The starting design is a 63-residue minibinder that lays its first strand alongside a strand of its target, a bacterial transposase IS200-like domain-containing protein. Two binder helices and the loop between them cover the neighbouring surface. All structures and outcomes described here come from computation, and none has been measured in the laboratory.

Target sequence: MPRRSRVVLASYPHHIVQRGHNKQPVFASDEDYLYYLNNLKEWKTNLDCKVCSYCLMTSHVHLIINPGEREENLAQLMKRVAGRQTRYVNKLAIDW

Starting binder: QEVEIEPMSLRMLLVLETMKKLGVKSIDEVNTLKDYRENNRRTRKAMELVAKMKDEEIVKSFQ

The two are predicted to dock like this:
Amino acid sequence: MPRRSRVVLASYPHHIVQRGHNKQPVFASDEDYLYYLNNLKEWKTNLDCKVCSYCLMTSHVHLIINPGEREENLAQLMKRVAGRQTRYVNKLAIDW
Amino acid sequence: QEVEIEPMSLRMLLVLETMKKLGVKSIDEVNTLKDYRENNRRTRKAMELVAKMKDEEIVKSFQ
């Protein structure tokens, strides 16, 4: 199924799901959860987004985020946060 | 990793309201792993409570 162009609305909450590929975990340890939360706090502040809710699970993340007045900031926020988490997890796999 | 933005549903809007009722704190108020786990537990309960509701019940809650 082709992915619909995502209509992101300013000042409106959006449900976001982030998953690990092939059922691989997003988080390996308790420190990984705090790493994710600290990055989310940093970037939501920098991009003026409101994090309405978060639920971090081993295999996926549920977020509800209001991007504020600039709707493009939702994608930027997720790019920054998901990108850092991916690089962090990949670094751990390489170092073993 | 895959990130998807999904349409915000009435069910998810009710989850937000239920989270407020259960005392889920904002992310800015969460500073320790203990605080995260408490908040995460309450959020999961809110999601579970709303997941048990039938679609008719969800719509009725907004009328």

## Round 1: position 33

Mutating binder leucine 33 to alanine leaves predicted binding about the same, so the starting design remains the current lead. On the second helix, leucine touches target Asp30 and Leu34, whereas alanine reaches only Asp30. The nonpolar contact with Leu34 appears dispensable.

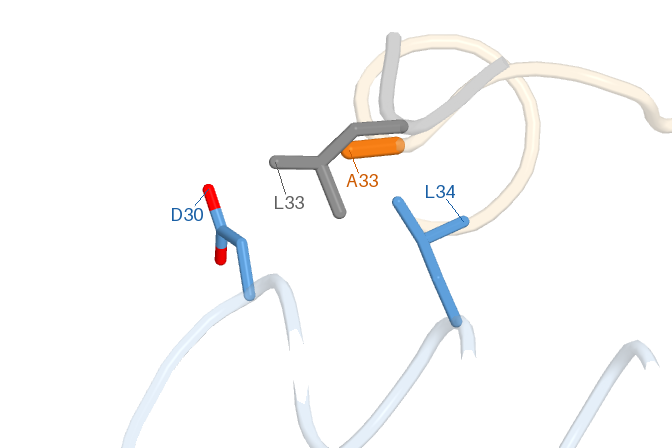
Leucine 33 to alanine, with the old side chain gray, the new one orange, and target Asp30 and Leu34 blue. These views use one predicted model apiece and draw its polar contacts as dashes; the discussion ignores those that don't recur across predictions.

## Round 2: positions 2 and 33

Glutamate 2 to phenylalanine, with leucine 33 to glutamine, is predicted to be tolerated without benefit, and neither is kept. In the binder's strand, Phe2 preserves the backbone hydrogen bond to target Arg19 and also leans against that residue. Gln33 only grazes target Glu31 and Leu34.

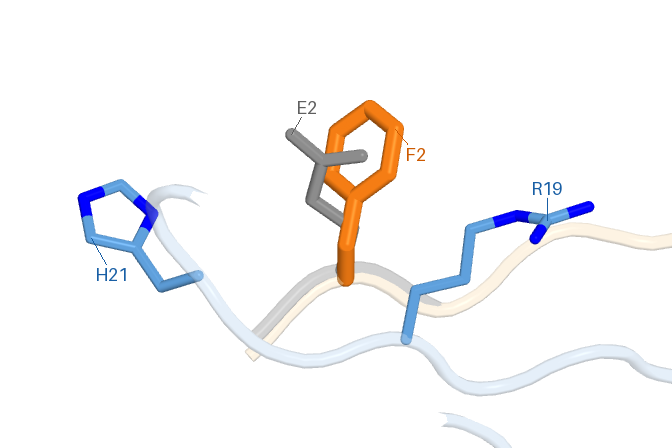
Glutamate 2 to phenylalanine, beside target Arg19 and His21.

## Round 3: positions 33 and 37

Pairing leucine 33 to methionine with arginine 37 to glutamine is expected neither to help nor to hurt, and the current lead stands. Methionine keeps leucine's partners, while Gln37, a helical turn away, gives up the salt bridge to target Asp30. That charge pair seems to contribute little.

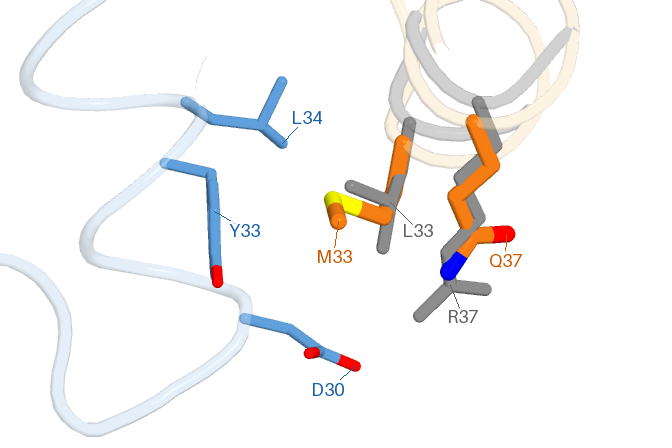
Leucine 33 to methionine and arginine 37 to glutamine, near target Asp30, Tyr33 and Leu34.

## Round 4: position 43

Threonine 43 to serine is predicted to stabilize the complex and is carried forward. From the second helix, threonine merely brushes target Tyr54 and Cys55; serine hydrogen-bonds to the Tyr54 backbone and rests against Cys55. Removing the methyl group plausibly lets the hydroxyl approach the target strand. Elsewhere, binder Asn40 settles against target Leu56, and binder Met19 leaves target Ser53.

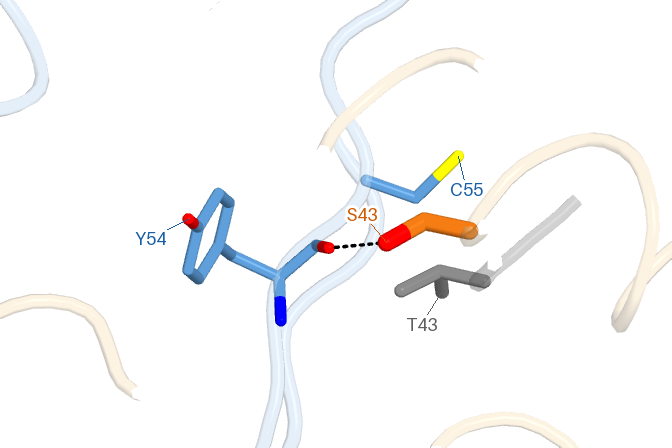
Threonine 43 to serine, next to target Tyr54 and Cys55.

## Round 5: position 4

Shortening glutamate 4 to aspartate makes no appreciable difference to predicted binding and is not retained. The strand's backbone bond to target Val17 persists, and aspartate adds a salt bridge to target Arg19. The cost of stripping water from both charges may offset their attraction.

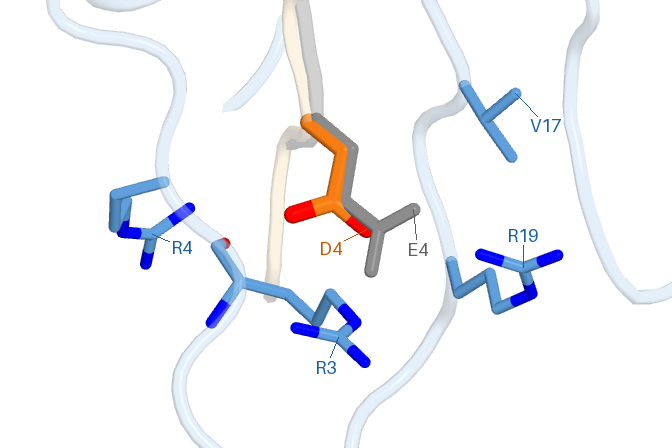
Glutamate 4 to aspartate, among target Arg3, Arg4, Val17 and Arg19.

## Round 6: positions 1 and 27

With glutamine 1 to tyrosine and isoleucine 27 to tryptophan, predicted binding is weaker, and both are dropped. At the binder's terminus, tyrosine trades hydrogen bonds to target Gln18 and Thr86 for contact with Met1, Ala82 and Gly83.

In the loop between the helices, tryptophan occupies isoleucine's site among target Leu37, Leu40, Lys41, Val51 and Tyr54, and extends to Lys44. However, binder residues 27, 30 and 31 lose their hydrogen bonds to Lys41. The bulky ring may displace the loop, although either mutation could be responsible for the decline.

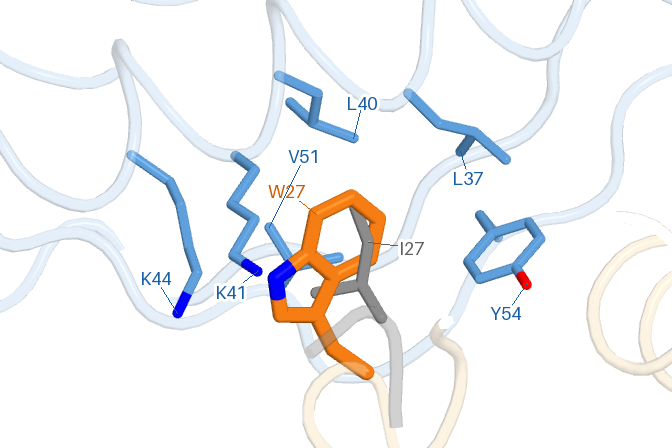
Isoleucine 27 to tryptophan, among target Leu37, Leu40, Lys41, Lys44, Val51 and Tyr54.

## Round 7: position 44

Arginine 44 to isoleucine is predicted to be neutral, leaving the current lead in place. This second-helix position still touches target Cys55 but loses Met57 and a hydrogen bond to the Leu56 backbone. A new hydrogen bond between binder Glu6 and target His15 may compensate.

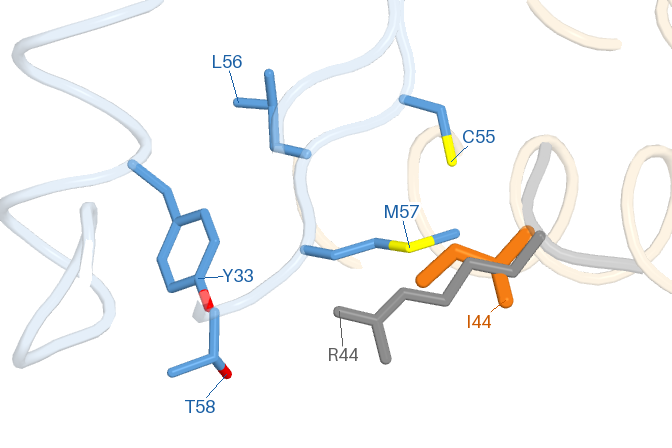
Arginine 44 to isoleucine, near target Cys55, Leu56 and Met57.

## Round 8: position 25

Changing lysine 25 to methionine is expected to give an equally strong binder, so lysine stays. This loop residue only skims target Tyr54, and methionine finds no lasting partner, which probably explains the indifference.

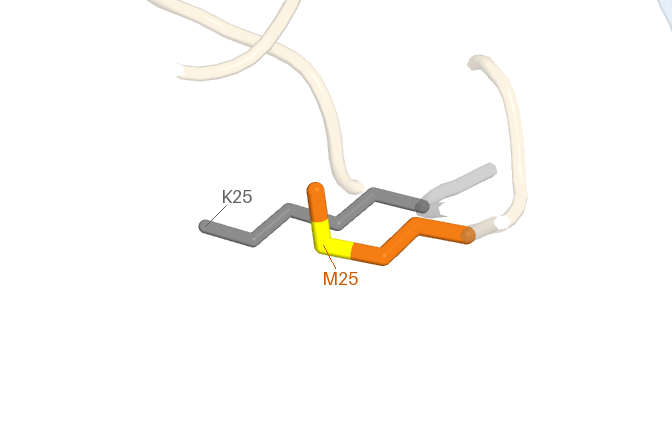
Lysine 25 to methionine, with no target residue close enough to be shown.

## Round 9: position 5

Predicted binding holds steady when isoleucine 5 is mutated to valine, and the current lead is unchanged. The shorter side chain loses target Ile16 but still meets His14 and Leu74. Both residues are nonpolar and beta-branched, which suits a strand.

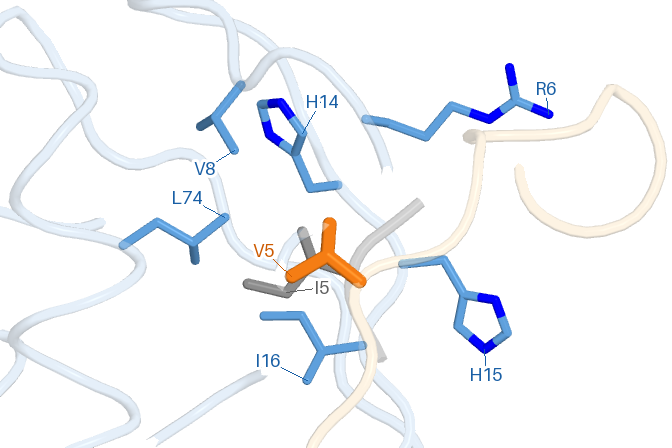
Isoleucine 5 to valine, near target His14, Ile16 and Leu74.

## Round 10: positions 16 and 27

Leucine 16 to tryptophan, together with isoleucine 27 to leucine, is predicted to be advantageous, and both enter the current lead. On the first helix, Trp16 keeps target Cys52 and Ile64 and adds Pro13, whose ring is a natural partner for an aromatic face. Leu27 loses target Leu37 and a backbone hydrogen bond to Lys41, but stays against Leu40, Lys41, Val51 and Tyr54. Tryptophan's wider coverage is a plausible cause, though neither mutation is tested alone.

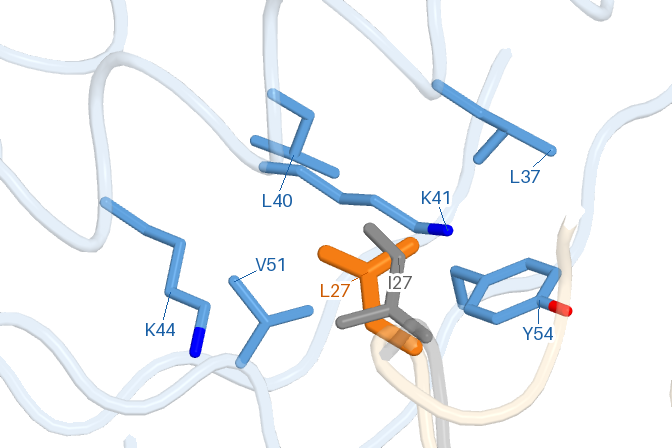
Isoleucine 27 to leucine, among target Leu37, Leu40, Lys41, Val51 and Tyr54.

## Round 11: positions 2 and 6

Glutamate 2 to leucine and glutamate 6 to histidine are together predicted to be tolerated, with no gain, and are set aside. The backbone bonds to target Arg19 and His15 survive, and binder Met12 gains contact with target Ile64. Strand pairing uses main-chain atoms, which may explain why these side chains can vary.

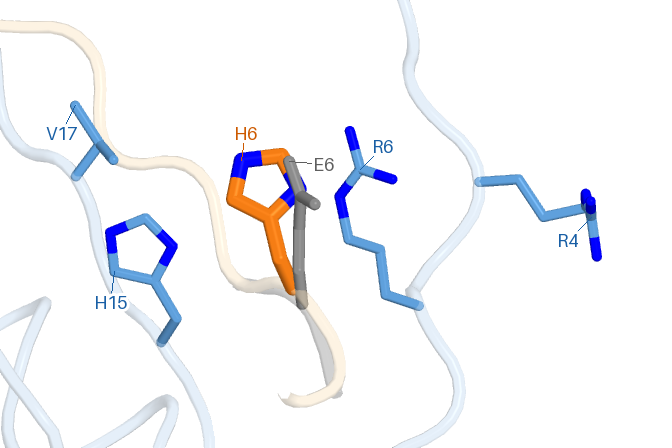
Glutamate 6 to histidine, near target Arg4, Arg6, His15 and Val17.

## Round 12: positions 2 and 37

Combining glutamate 2 to histidine with arginine 37 to leucine makes predicted binding stronger, and this variant becomes the current lead. His2 maintains the backbone bond to target Arg19, while binder Leu37 replaces the salt bridge to target Asp30 with simple packing. Binder Gln1 gains contact with target Gln85 and Thr86, and binder Asn40 with target Tyr54; binder Ile5 and Leu33 lose target Ile16 and Asp30, respectively. These scattered shifts do not reveal which mutation matters.

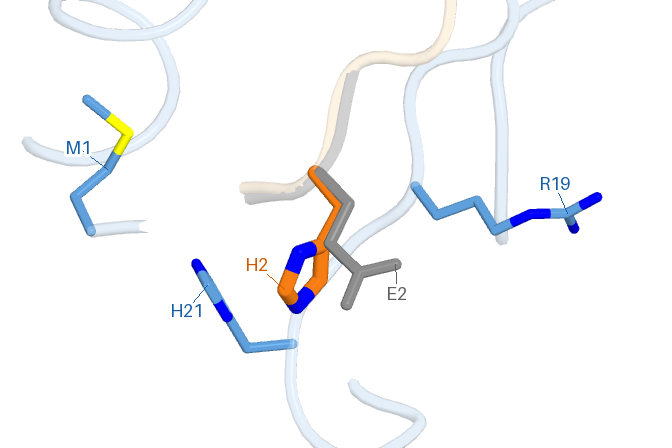
Glutamate 2 to histidine, beside target Met1, Arg19 and His21.

## Round 13: position 27

Leucine 27 to serine is predicted to destabilize the complex, so leucine remains. In the current lead it nestles among target Leu40, Lys41, Lys44, Val51 and Tyr54, and its backbone bonds to that of Val51. Serine retains only Tyr54. A small polar group probably leaves this largely nonpolar pocket underfilled.

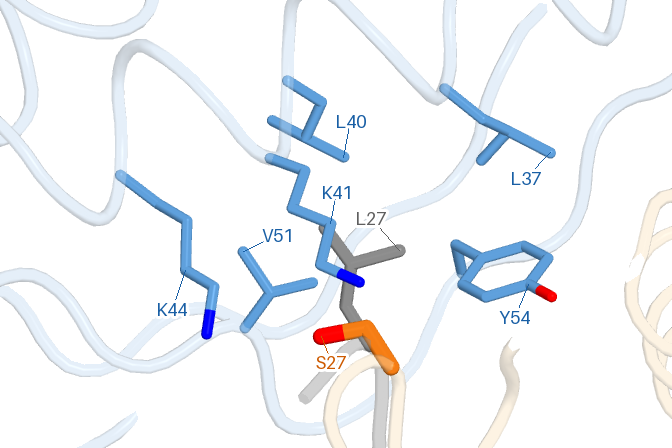
Leucine 27 to serine, among target Leu40, Lys41, Lys44, Val51 and Tyr54.

## Round 14: position 33

Leucine 33 to aspartate is expected to help and joins the current lead. Both side chains touch target Leu34, so the direct contact does not explain the gain. Elsewhere, binder Leu37 now reaches target Tyr33 and Leu34, and binder Leu27 gains a backbone hydrogen bond to target Lys41. Aspartate is often favorable near the start of a helix and may improve how this one sits. The neutral results for alanine, glutamine and methionine fit that idea, though they come from an earlier background.

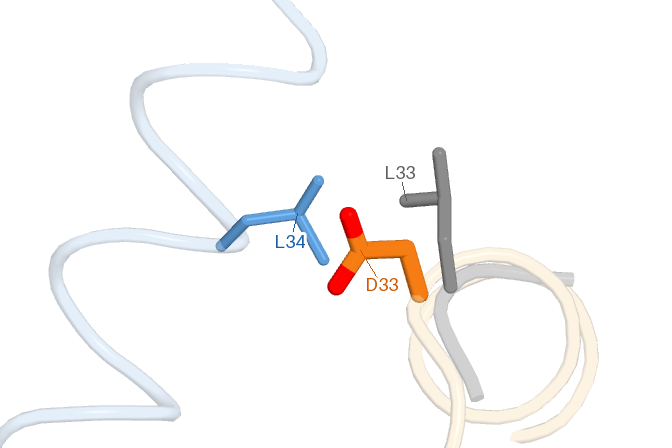
Leucine 33 to aspartate, next to target Leu34.

## Round 15: positions 36 and 40

The variant with tyrosine 36 to alanine and asparagine 40 to phenylalanine is expected to be a far weaker binder and is discarded. On the second helix, Tyr36 lies against target Leu34 and Leu37 and forms hydrogen bonds with Lys41 and Tyr54; alanine has only a backbone bond with Tyr33. Phe40 touches target Leu56 and Tyr33, with a backbone bond to the latter, but loses asparagine's contact with Tyr54 and its bond to the Leu56 backbone.

The disturbance spreads, as binder Ile5 and Met8 both leave target His14. Lost aromatic packing and lost hydrogen bonds are likely causes, but the two mutations' shares cannot be separated.

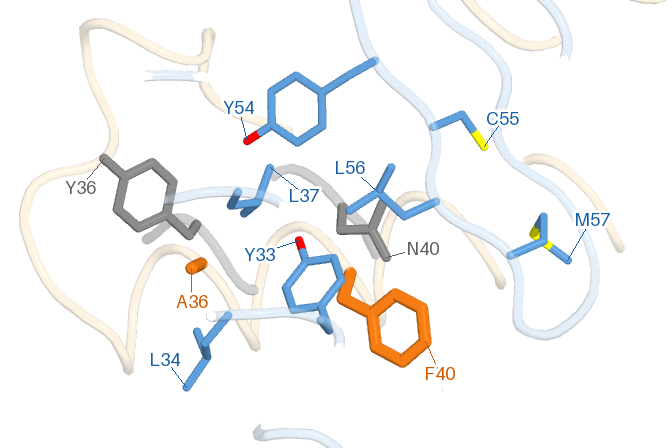
Tyrosine 36 to alanine and asparagine 40 to phenylalanine, near target Tyr33, Leu34, Leu37, Tyr54 and Leu56.

## Round 16: positions 1 and 2

Glutamine 1 to threonine plus histidine 2 to threonine leaves predicted binding essentially level, and neither is adopted. Thr1 loses the hydrogen bond to target Gln18 and sits only loosely by Ala82 and Thr86, while Thr2 preserves the backbone pairing with Arg19. Neither replaced side chain appears essential.

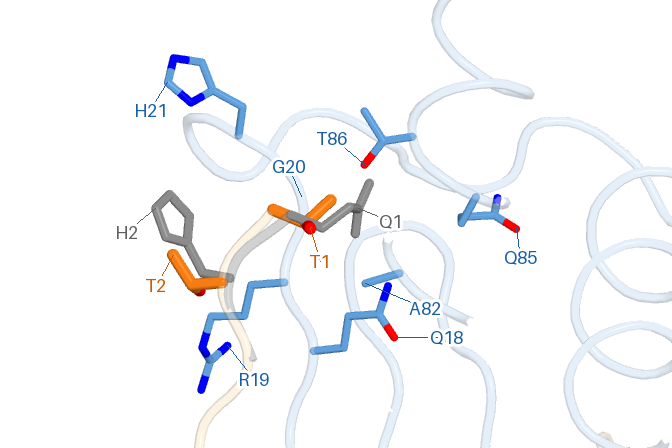
Glutamine 1 and histidine 2, each to threonine, near target Gln18, Arg19, Ala82 and Thr86.

## What the target favors

The best design is that of round 14, which is expected to be a far stronger binder than the start. Its mutations give it His2, Trp16, Leu27, Asp33, Leu37 and Ser43.

Final binder: QHVEIEPMSLRMLLVWETMKKLGVKSLDEVNTDKDYLENNRRSRKAMELVAKMKDEEIVKSFQ

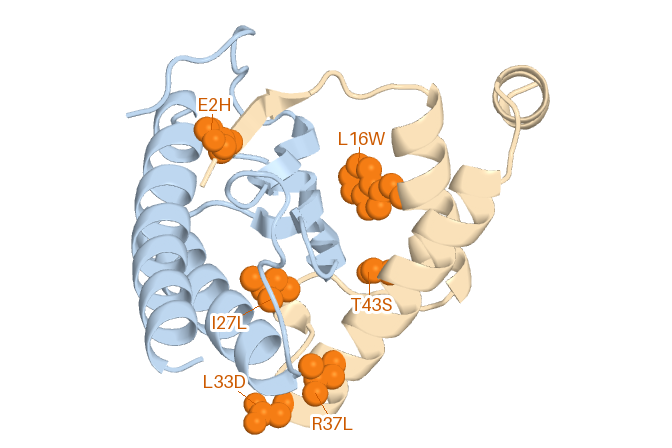
The final complex, with the target pale blue, the binder pale orange, and side chains that differ from the start as orange spheres.

The predictions favor a binder whose strand pairs with target His15, Val17 and Arg19 through its backbone, with some freedom in the side chains at binder positions 2, 4 and 6, and isoleucine or valine at 5. They favor a medium-sized aliphatic residue at 27 to fill the pocket by target Leu40, Val51 and Tyr54, with leucine there and tryptophan at 16 the best combination tried.

On the binder's second helix, the preferred arrangement keeps aromatic Tyr36 and polar Asn40 together, places a small hydroxyl at 43 against the target's Tyr54 backbone, and has aspartate at 33. Leucine at 37 is favored in company with His2.

The changes to avoid, by these predictions, are a small polar residue at 27, tryptophan there combined with tyrosine at 1, and above all alanine at 36 with phenylalanine at 40. Salt bridges from positions 4 and 37 show no advantage, which suggests that close fit and hydrogen bonds to the target's backbone count for more.